# Reshaping a nanobody against a nuclear transport factor 2 family protein

The target is a nuclear transport factor 2 family protein from Gilvimarinus, possibly a single domain of it. The site spans helices, neighbouring strands and a little loop.

Target sequence: MKHWCTAVVLWLVSALAMAQHSIQVQDQVAAYNLHDADKYASYFHDDIEVYNYPDTPVTSGKGALIATTSRTFAQHEPTSEILKVIELNDKVITLERASYKVKGTRQQMDVVKIYQFQGGLIRRMTFMN

Starting nanobody: QVQLVESGGGLVQTGDSLRLSCAASGRTFDVVFFGWFRQAPGKERELVAAISRDGDSTYYADFAKGRFTISRDNAKNMLYLRMSSLKPEDTAVYYCAAIETDFGITNANFYNYWGQGTQVTVSS

Modelled complex:
Amino acid sequence: MKHWCTAVVLWLVSALAMAQHSIQVQDQVAAYNLHDADKYASYFHDDIEVYNYPDTPVTSGKGALIATTSRTFAQHEPTSEILKVIELNDKVITLERASYKVKGTRQQMDVVKIYQFQGGLIRRMTFMN
Amino acid sequence: QVQLVESGGGLVQTGDSLRLSCAASGRTFDVVFFGWFRQAPGKERELVAAISRDGDSTYYADFAKGRFTISRDNAKNMLYLRMSSLKPEDTAVYYCAAIETDFGITNANFYNYWGQGTQVTVSS
């Protein structure tokens, strides 16, 4: 009774913890769509590394992330819509439909993002399109 | 504002090497990546290579790998493209460009600043 009751509780807690990363990704996309660079950055580790697929580093550190994201918000007025979410271990993978204002015209592109978590924060983010 | 000026284009023969230069001036501290793009007649502008502002990260299109080298001299604010083993298919106008976002580095539509272009013609 005691041992399998403990196993059931641990299993339920583990399932809730695994869903937590997907919720954090959804919340950071909501902050992105509000163009709130500080709130957006709050979902990321201080040592965040951003890559262009497969492994080209683009941005390193939260300070640089805030600066580049703030410019993107001002210049491109972006939005992102999550179309699909897959969570596997410490990673969340999304298919997102991004919309950007470029030279006065809105363009769309679909992008795959890979978010890797460490300590409840996004430690690595990779763009693939 | 960033200003970009290309030089070094010209007429060469198949198998030759050529170095393109790009002088950058203005507020380059906001630039994330510099890139070389090319546009052949009747085709869309396509990425050749990109390099981070600090020079630490590079990206190459598949056709450029092993033949082209992007480099940067931060002290002189210069961007270079060394092209070797040139083919007639490399004939195009080559553009220097700069992007201020951390995404879209391979997409010409997201580059904020562009040079006027320099013609490269490779004869057979």

Every structure here is computed, and every binding outcome is inferred from those structures rather than measured. Numbering runs sequentially along each chain, not by an antibody scheme. Each swap changes the binder, and each trial is built on and compared with the current lead, the best design so far.

## CDR1 and the start of CDR3

Trial 1. What does V32W do in CDR1?

Result: The variant ranks worse and is dropped. Binder V32 only grazes target V58, T68 and R71, and with tryptophan the model finds no reliable placement for the nanobody. The large indole ring may need more room than this spot offers.

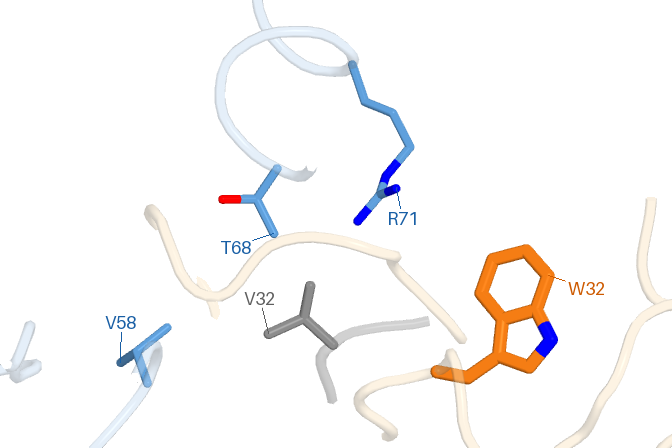
V32W laid onto the earlier pose, with the old side chain gray, the new one orange and target V58, T68 and R71 blue. The close-ups each come from a single predicted structure, whose polar contacts are dashed; the description keeps to bonds found in a majority of the models.

Trial 2. How does D102E fare in CDR3?

Result: It is predicted to bind worse, so aspartate stays. Binder D102 rests against target V58, T59 and T68 and hydrogen-bonds to T59, while the glutamate variant has no dependable pose. The charge is unchanged, which suggests that the extra length fits poorly in the loop as it stands.

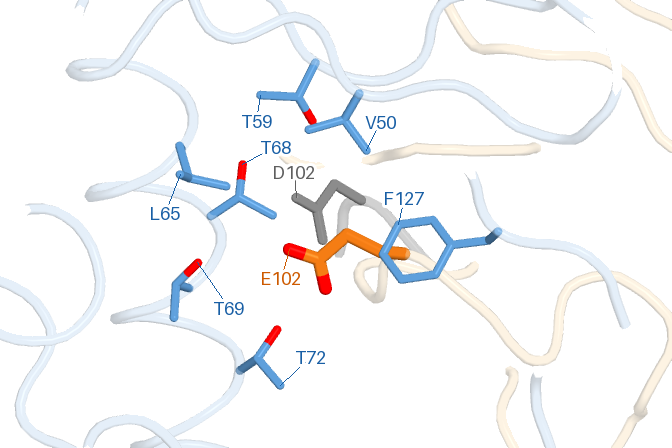
D102E among target residues including T59, T68 and T72.

Trial 3. What follows from F33A in CDR1?

Result: The design comes out behind in the prediction and is set aside. The ring of binder F33 lies against target V58, and alanine leaves the docking uncertain. A lone methyl group probably cannot replace that hydrophobic contact.

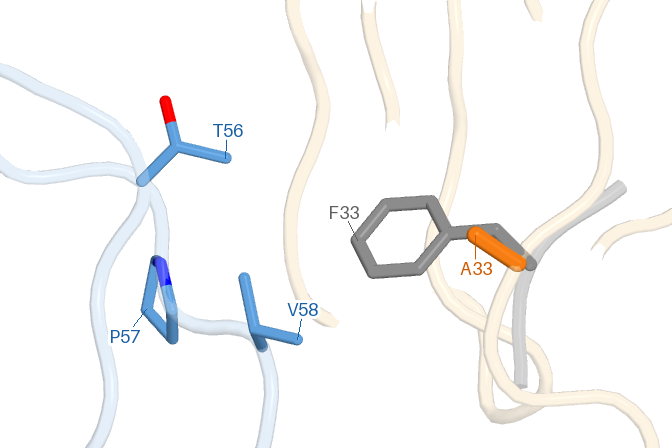
F33A beside target T56, P57 and V58.

Trial 4. What happens with E100W/F103L in CDR3?

Result: The pair ranks about level with the current lead and is not kept. Binder E100 hydrogen-bonds to target Q75, whereas tryptophan lies against R71 and Q75 and makes a backbone hydrogen bond to R71. Leucine at binder 103 keeps the phenylalanine's contacts with target T72 and Y100 but trades F127 for H76. Elsewhere, backbone bonds to target R71 and T72 appear as bonds to T59 and Q107 vanish, so gains and losses may cancel.

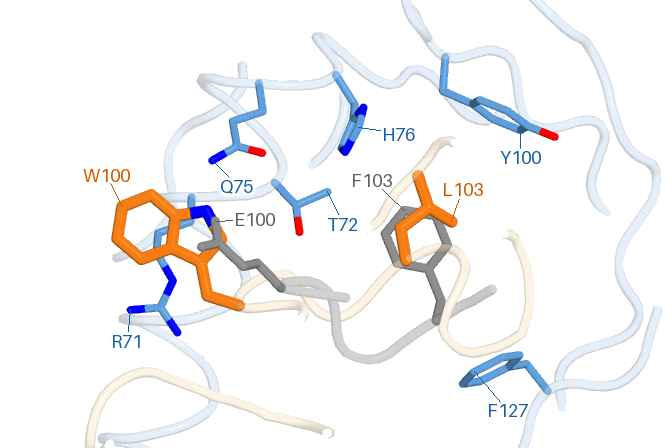
E100W/F103L with target R71, T72, Q75, H76, Y100 and F127.

## Further along CDR3, and CDR2

Trial 5. Where does F110K leave the design?

Result: It is less likely to bind, by the model, and F110 stays. This binder ring sits on target Y100, V102 and M109, and no trustworthy pose emerges with lysine. That largely nonpolar patch plausibly offers little compensation for burying a charge.

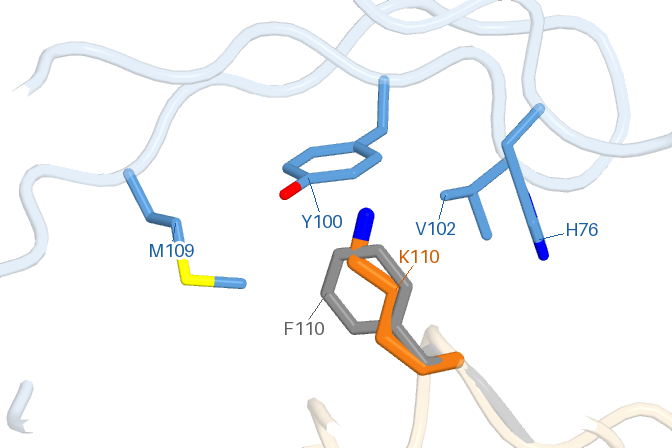
F110K laid onto the earlier pose, near target H76, Y100, V102 and M109.

Trial 6. What about N109E, one position earlier?

Result: This swap ranks better and joins the current lead. Binder N109 touches and hydrogen-bonds to target Q107; glutamate instead bonds to Y100 and leans on V102. A carboxylate is a good acceptor for a tyrosine hydroxyl, which may explain the gain. Binder S57 and T101 also pick up packing on target P57 and R71 respectively, while binder F103 leaves target T72 and F127 for M109.

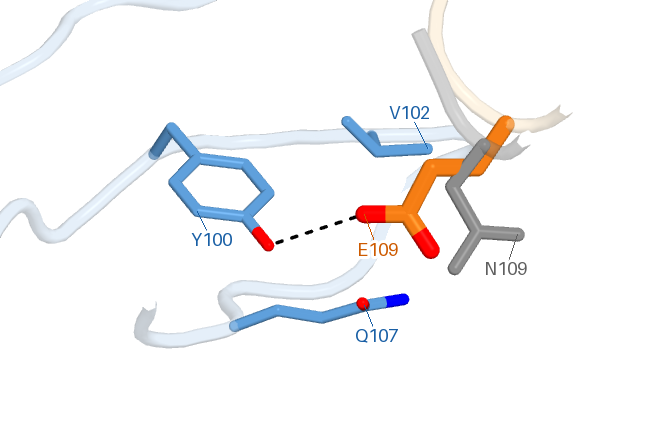
N109E with target Y100, V102 and Q107.

Trial 7. How does S57H/G104I, spanning CDR2 and CDR3, compare?

Result: It is predicted to bind better, and both swaps carry forward. Binder G104 has no consistent partner, but isoleucine reaches target M109, F127 and N129, a mostly hydrophobic surface suited to a branched aliphatic chain. Histidine at binder 57 stays against target P57 without serine's hydrogen bond to its backbone, and binder D102 loses its bond to target T59. The new packing is an appealing explanation, though this trial cannot divide the credit.

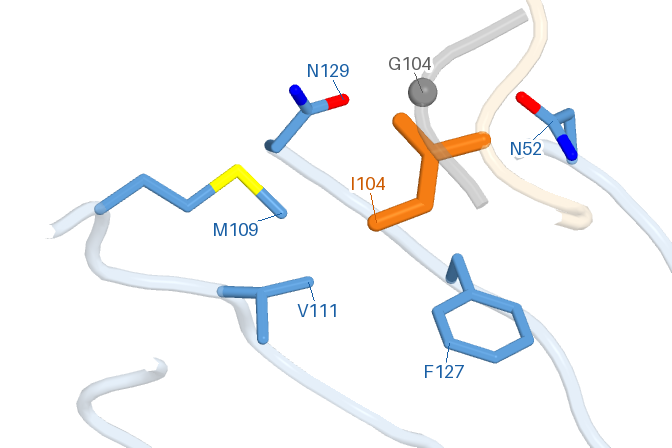
G104I near target residues including M109, F127 and N129.

Trial 8. What does D102E do in this background?

Result: It ranks far better and is adopted. By now binder D102 merely brushes target T68 and T72. Glutamate hydrogen-bonds to target Y32 and Y100, nestles against both and F127, and adds a backbone bond to T72. The nanobody shifts: binder D30 gives up its salt bridge and other contacts with target R71, which binder F29 and V32 now engage. The contrast with trial 2 suggests that the intervening swaps let the longer acid reach the tyrosines.

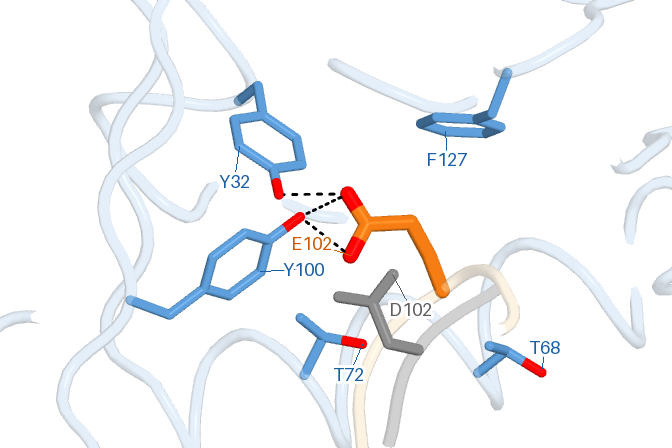
D102E with target Y32, T68, T72, Y100 and F127.

## The strand around target P57 and the neighbouring surfaces

Trial 9. What is the effect of F33Y?

Result: The variant scores below the current lead and is not retained. Tyrosine preserves the contact with target V58 and adds a hydrogen bond to the backbone of P57. However, the pose moves, returning binder D30 to target R71 at the expense of contacts made by binder F29 and V32. The added bond may not repay that rearrangement.

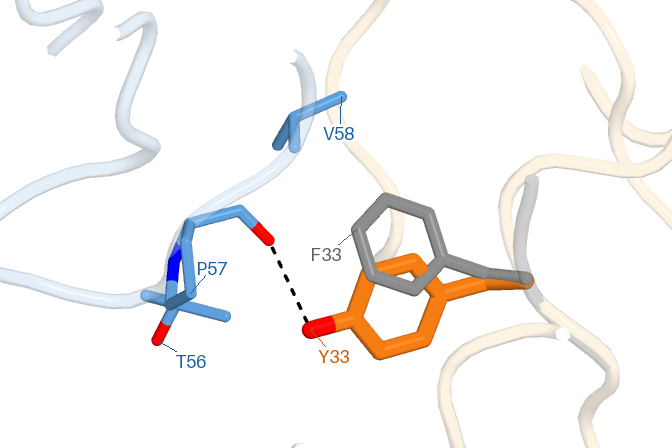
F33Y by target T56, P57 and V58, with the old binder laid onto the new pose.

Trial 10. How does F33L/E100K/Y111V/Y113W turn out?

Result: It comes out far behind in the prediction and is discarded. In the current lead, binder F33 meets target V58 and binder E100 hydrogen-bonds to target T72 and H76, while binder Y111 and Y113 hardly reach the target. The variant cannot be placed with confidence. Reversing the charge at 100 or losing the ring at 33 could be responsible, but neither is isolated.

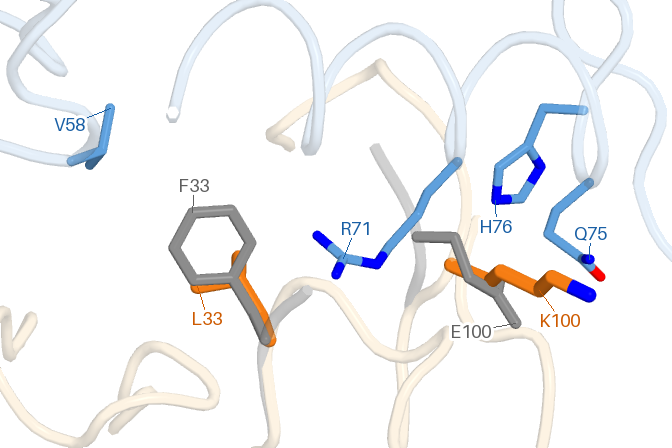
F33L/E100K laid onto the earlier pose, with target V58, R71, Q75 and H76.

Trial 11. What comes of H57Y/F103E?

Result: Predicted binding is far worse, and neither swap is kept. Binder H57 lies along target P57 and V58, bonding to the P57 backbone, and binder F103 presses on target N52, M109 and F127. No convincing pose survives the change. Putting an acid against methionine and phenylalanine is a likely cost, although the bulkier residue at 57 may contribute.

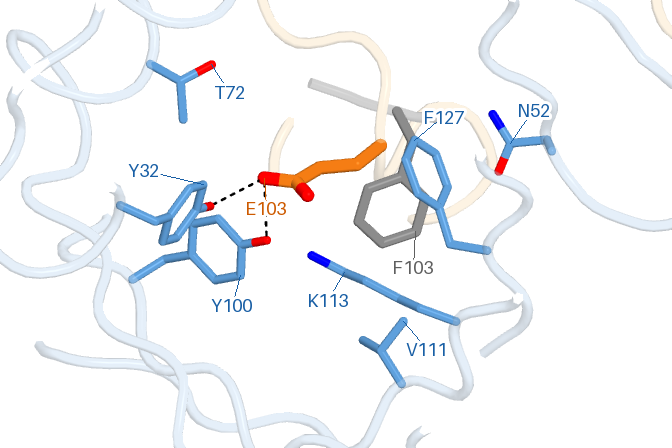
F103E among target residues including N52, V111 and F127.

Trial 12. Where does F33Y/T58A land?

Result: It ranks worse, leaving the current lead in place. Binder Y33 keeps the contact with target V58, adds T56 and bonds to the P57 backbone. In CDR2, alanine loses the faint touch of binder T58 on target T56. The pose moves much as in trial 9, so T58A does not appear to rescue the tyrosine.

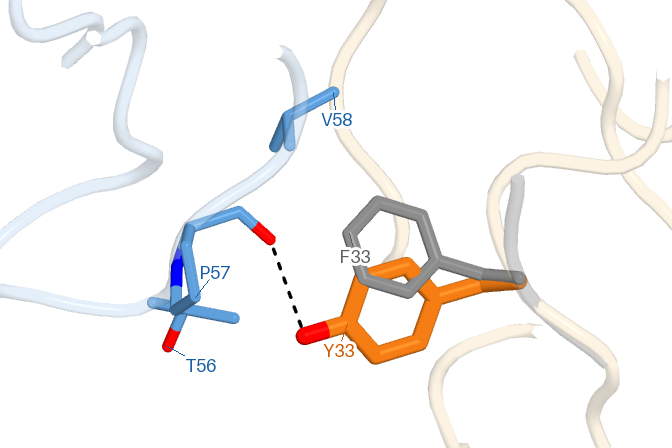
F33Y near target T56, P57 and V58, with the old binder overlaid on the new pose.

Trial 13. What if H57S restores the original serine?

Result: The design scores far below the current lead, so histidine remains. Serine still bonds to the backbone of target P57 but lacks histidine's packing against P57 and V58. Binder E100 also loses its hydrogen bonds to target H76. In this pose, the imidazole ring seems to brace the interface beyond its immediate neighbours.

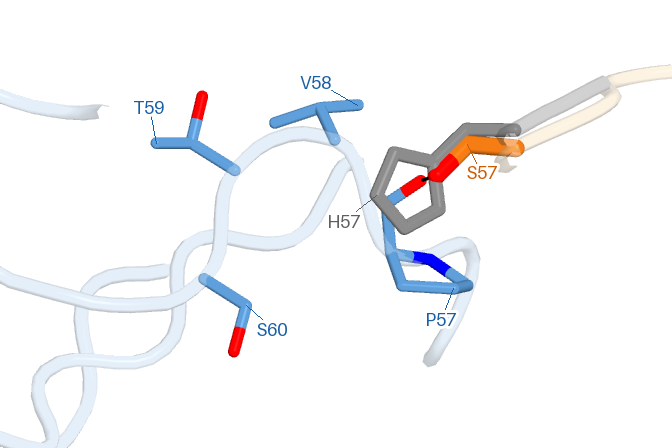
H57S alongside target P57, V58, T59 and S60.

## CDR3 and its flanking loops

Trial 14. What does the model make of F33S/T101I/I104E/Y111N?

Result: The set ranks far worse and is abandoned. Before the swaps, binder F33 and I104 both touch target V58, I104 makes a backbone bond to target N52, and binder T101 sits against target H76 and Y100; binder Y111 is peripheral. Afterwards the docking is unresolved. Turning both hydrophobic partners of target V58 polar may be the trouble, but no single swap can be blamed.

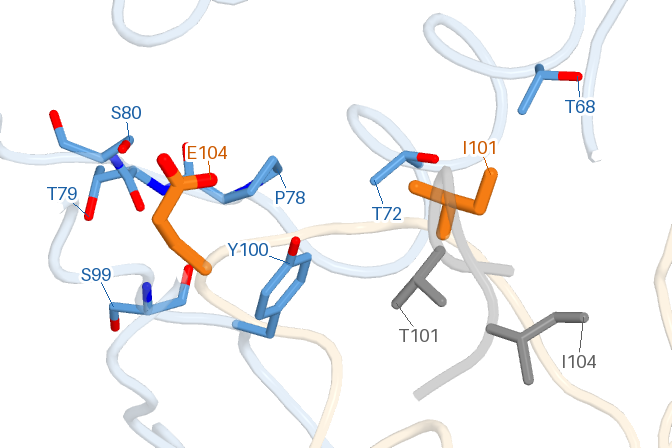
T101I/I104E laid onto the earlier pose, near target residues including T68, T72 and Y100.

Trial 15. How does F29Q/E100N/F110E/Y111W perform?

Result: It is far less likely to bind, by the model, and goes no further. In the current lead, binder F29 engages target R71, binder E100 bonds to target T72 and H76, and binder F110 covers target Y100, Q107, Q108 and M109. Binder Y111 only skims the surface. The variant has no reliable pose. As in trial 5, a charge replaces the ring at 110, though the other swaps may also matter.

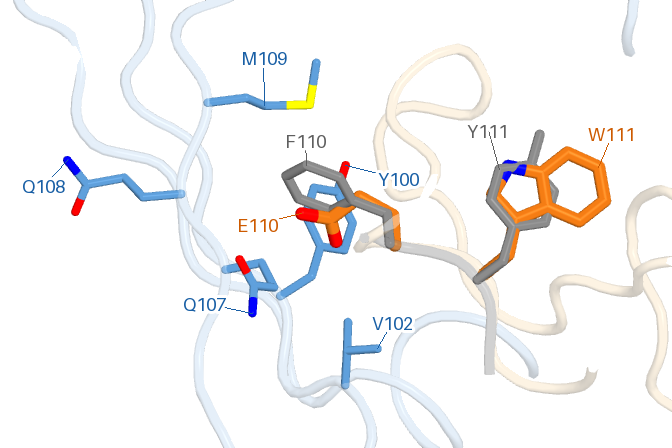
F110E/Y111W laid onto the earlier pose, with target Y100, V102, Q107, Q108 and M109.

Trial 16. What happens with F33Y/H57S/T58A/N107F?

Result: The combination comes out ahead in the prediction and becomes the current lead. Binder N107 has no lasting contact, whereas phenylalanine settles on target Y100 and M109. Binder Y33 trades packing on target V58 for a bond to the P57 backbone, binder S57 keeps only packing on P57, and binder A58 loses the light touch on target T56. The pose shifts, restoring the salt bridge from binder D30 to target R71. Since F33Y/T58A and H57S each rank worse separately, the new aromatic contact plausibly tips the balance, but N107F is never tried alone.

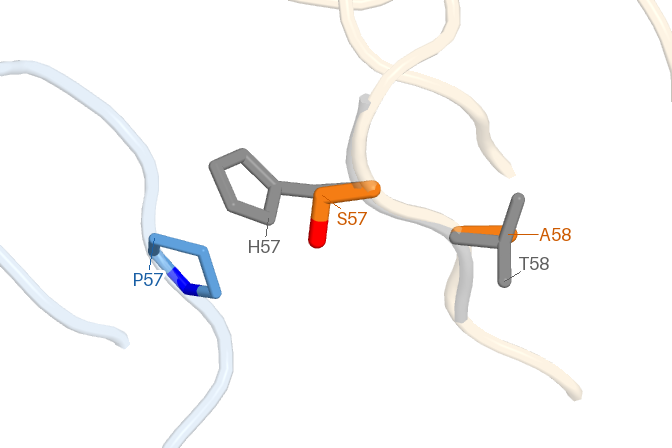
H57S/T58A with target P57, the old binder laid onto the new pose.

## The whole interface

The best design comes from trial 16 and carries F33Y/T58A/D102E/G104I/N107F/N109E. It ranks far better than the start, and its interface is confidently predicted.

Final nanobody: QVQLVESGGGLVQTGDSLRLSCAASGRTFDVVYFGWFRQAPGKERELVAAISRDGDSAYYADFAKGRFTISRDNAKNMLYLRMSSLKPEDTAVYYCAAIETEFIITFAEFYNYWGQGTQVTVSS

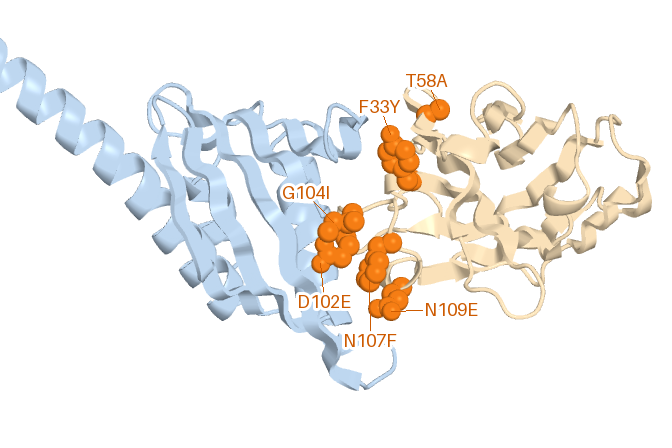
The final complex, with the target pale blue, the binder pale orange and side chains that differ from the start as orange spheres.

What does this target want from a binder?

The predictions favor a hydrophobic CDR3. Binder F103 sits among target V50, V58, T59, L65, T68 and F127, binder I104 meets F127, and binder F107 and F110 share target Y100 and M109. Polar contacts flank this core: binder D30 pairs with target R71, binder T101 bonds to target T72 and H76, and binder F103 and I105 make backbone bonds to target N52. An aromatic residue at binder 33 suits the strand around target P57.

Glutamates at binder 102 and 109 improve predicted binding when they reach target tyrosines, though neither retains those bonds in the final pose. Indeed, the preferred residues at binder 33, 57 and 102 all depend on the surrounding sequence. The predictions disfavor tryptophan at binder 32, alanine at 33 and lysine at 110 and, less certainly because they come with other swaps, acids at 103, 104 and 110.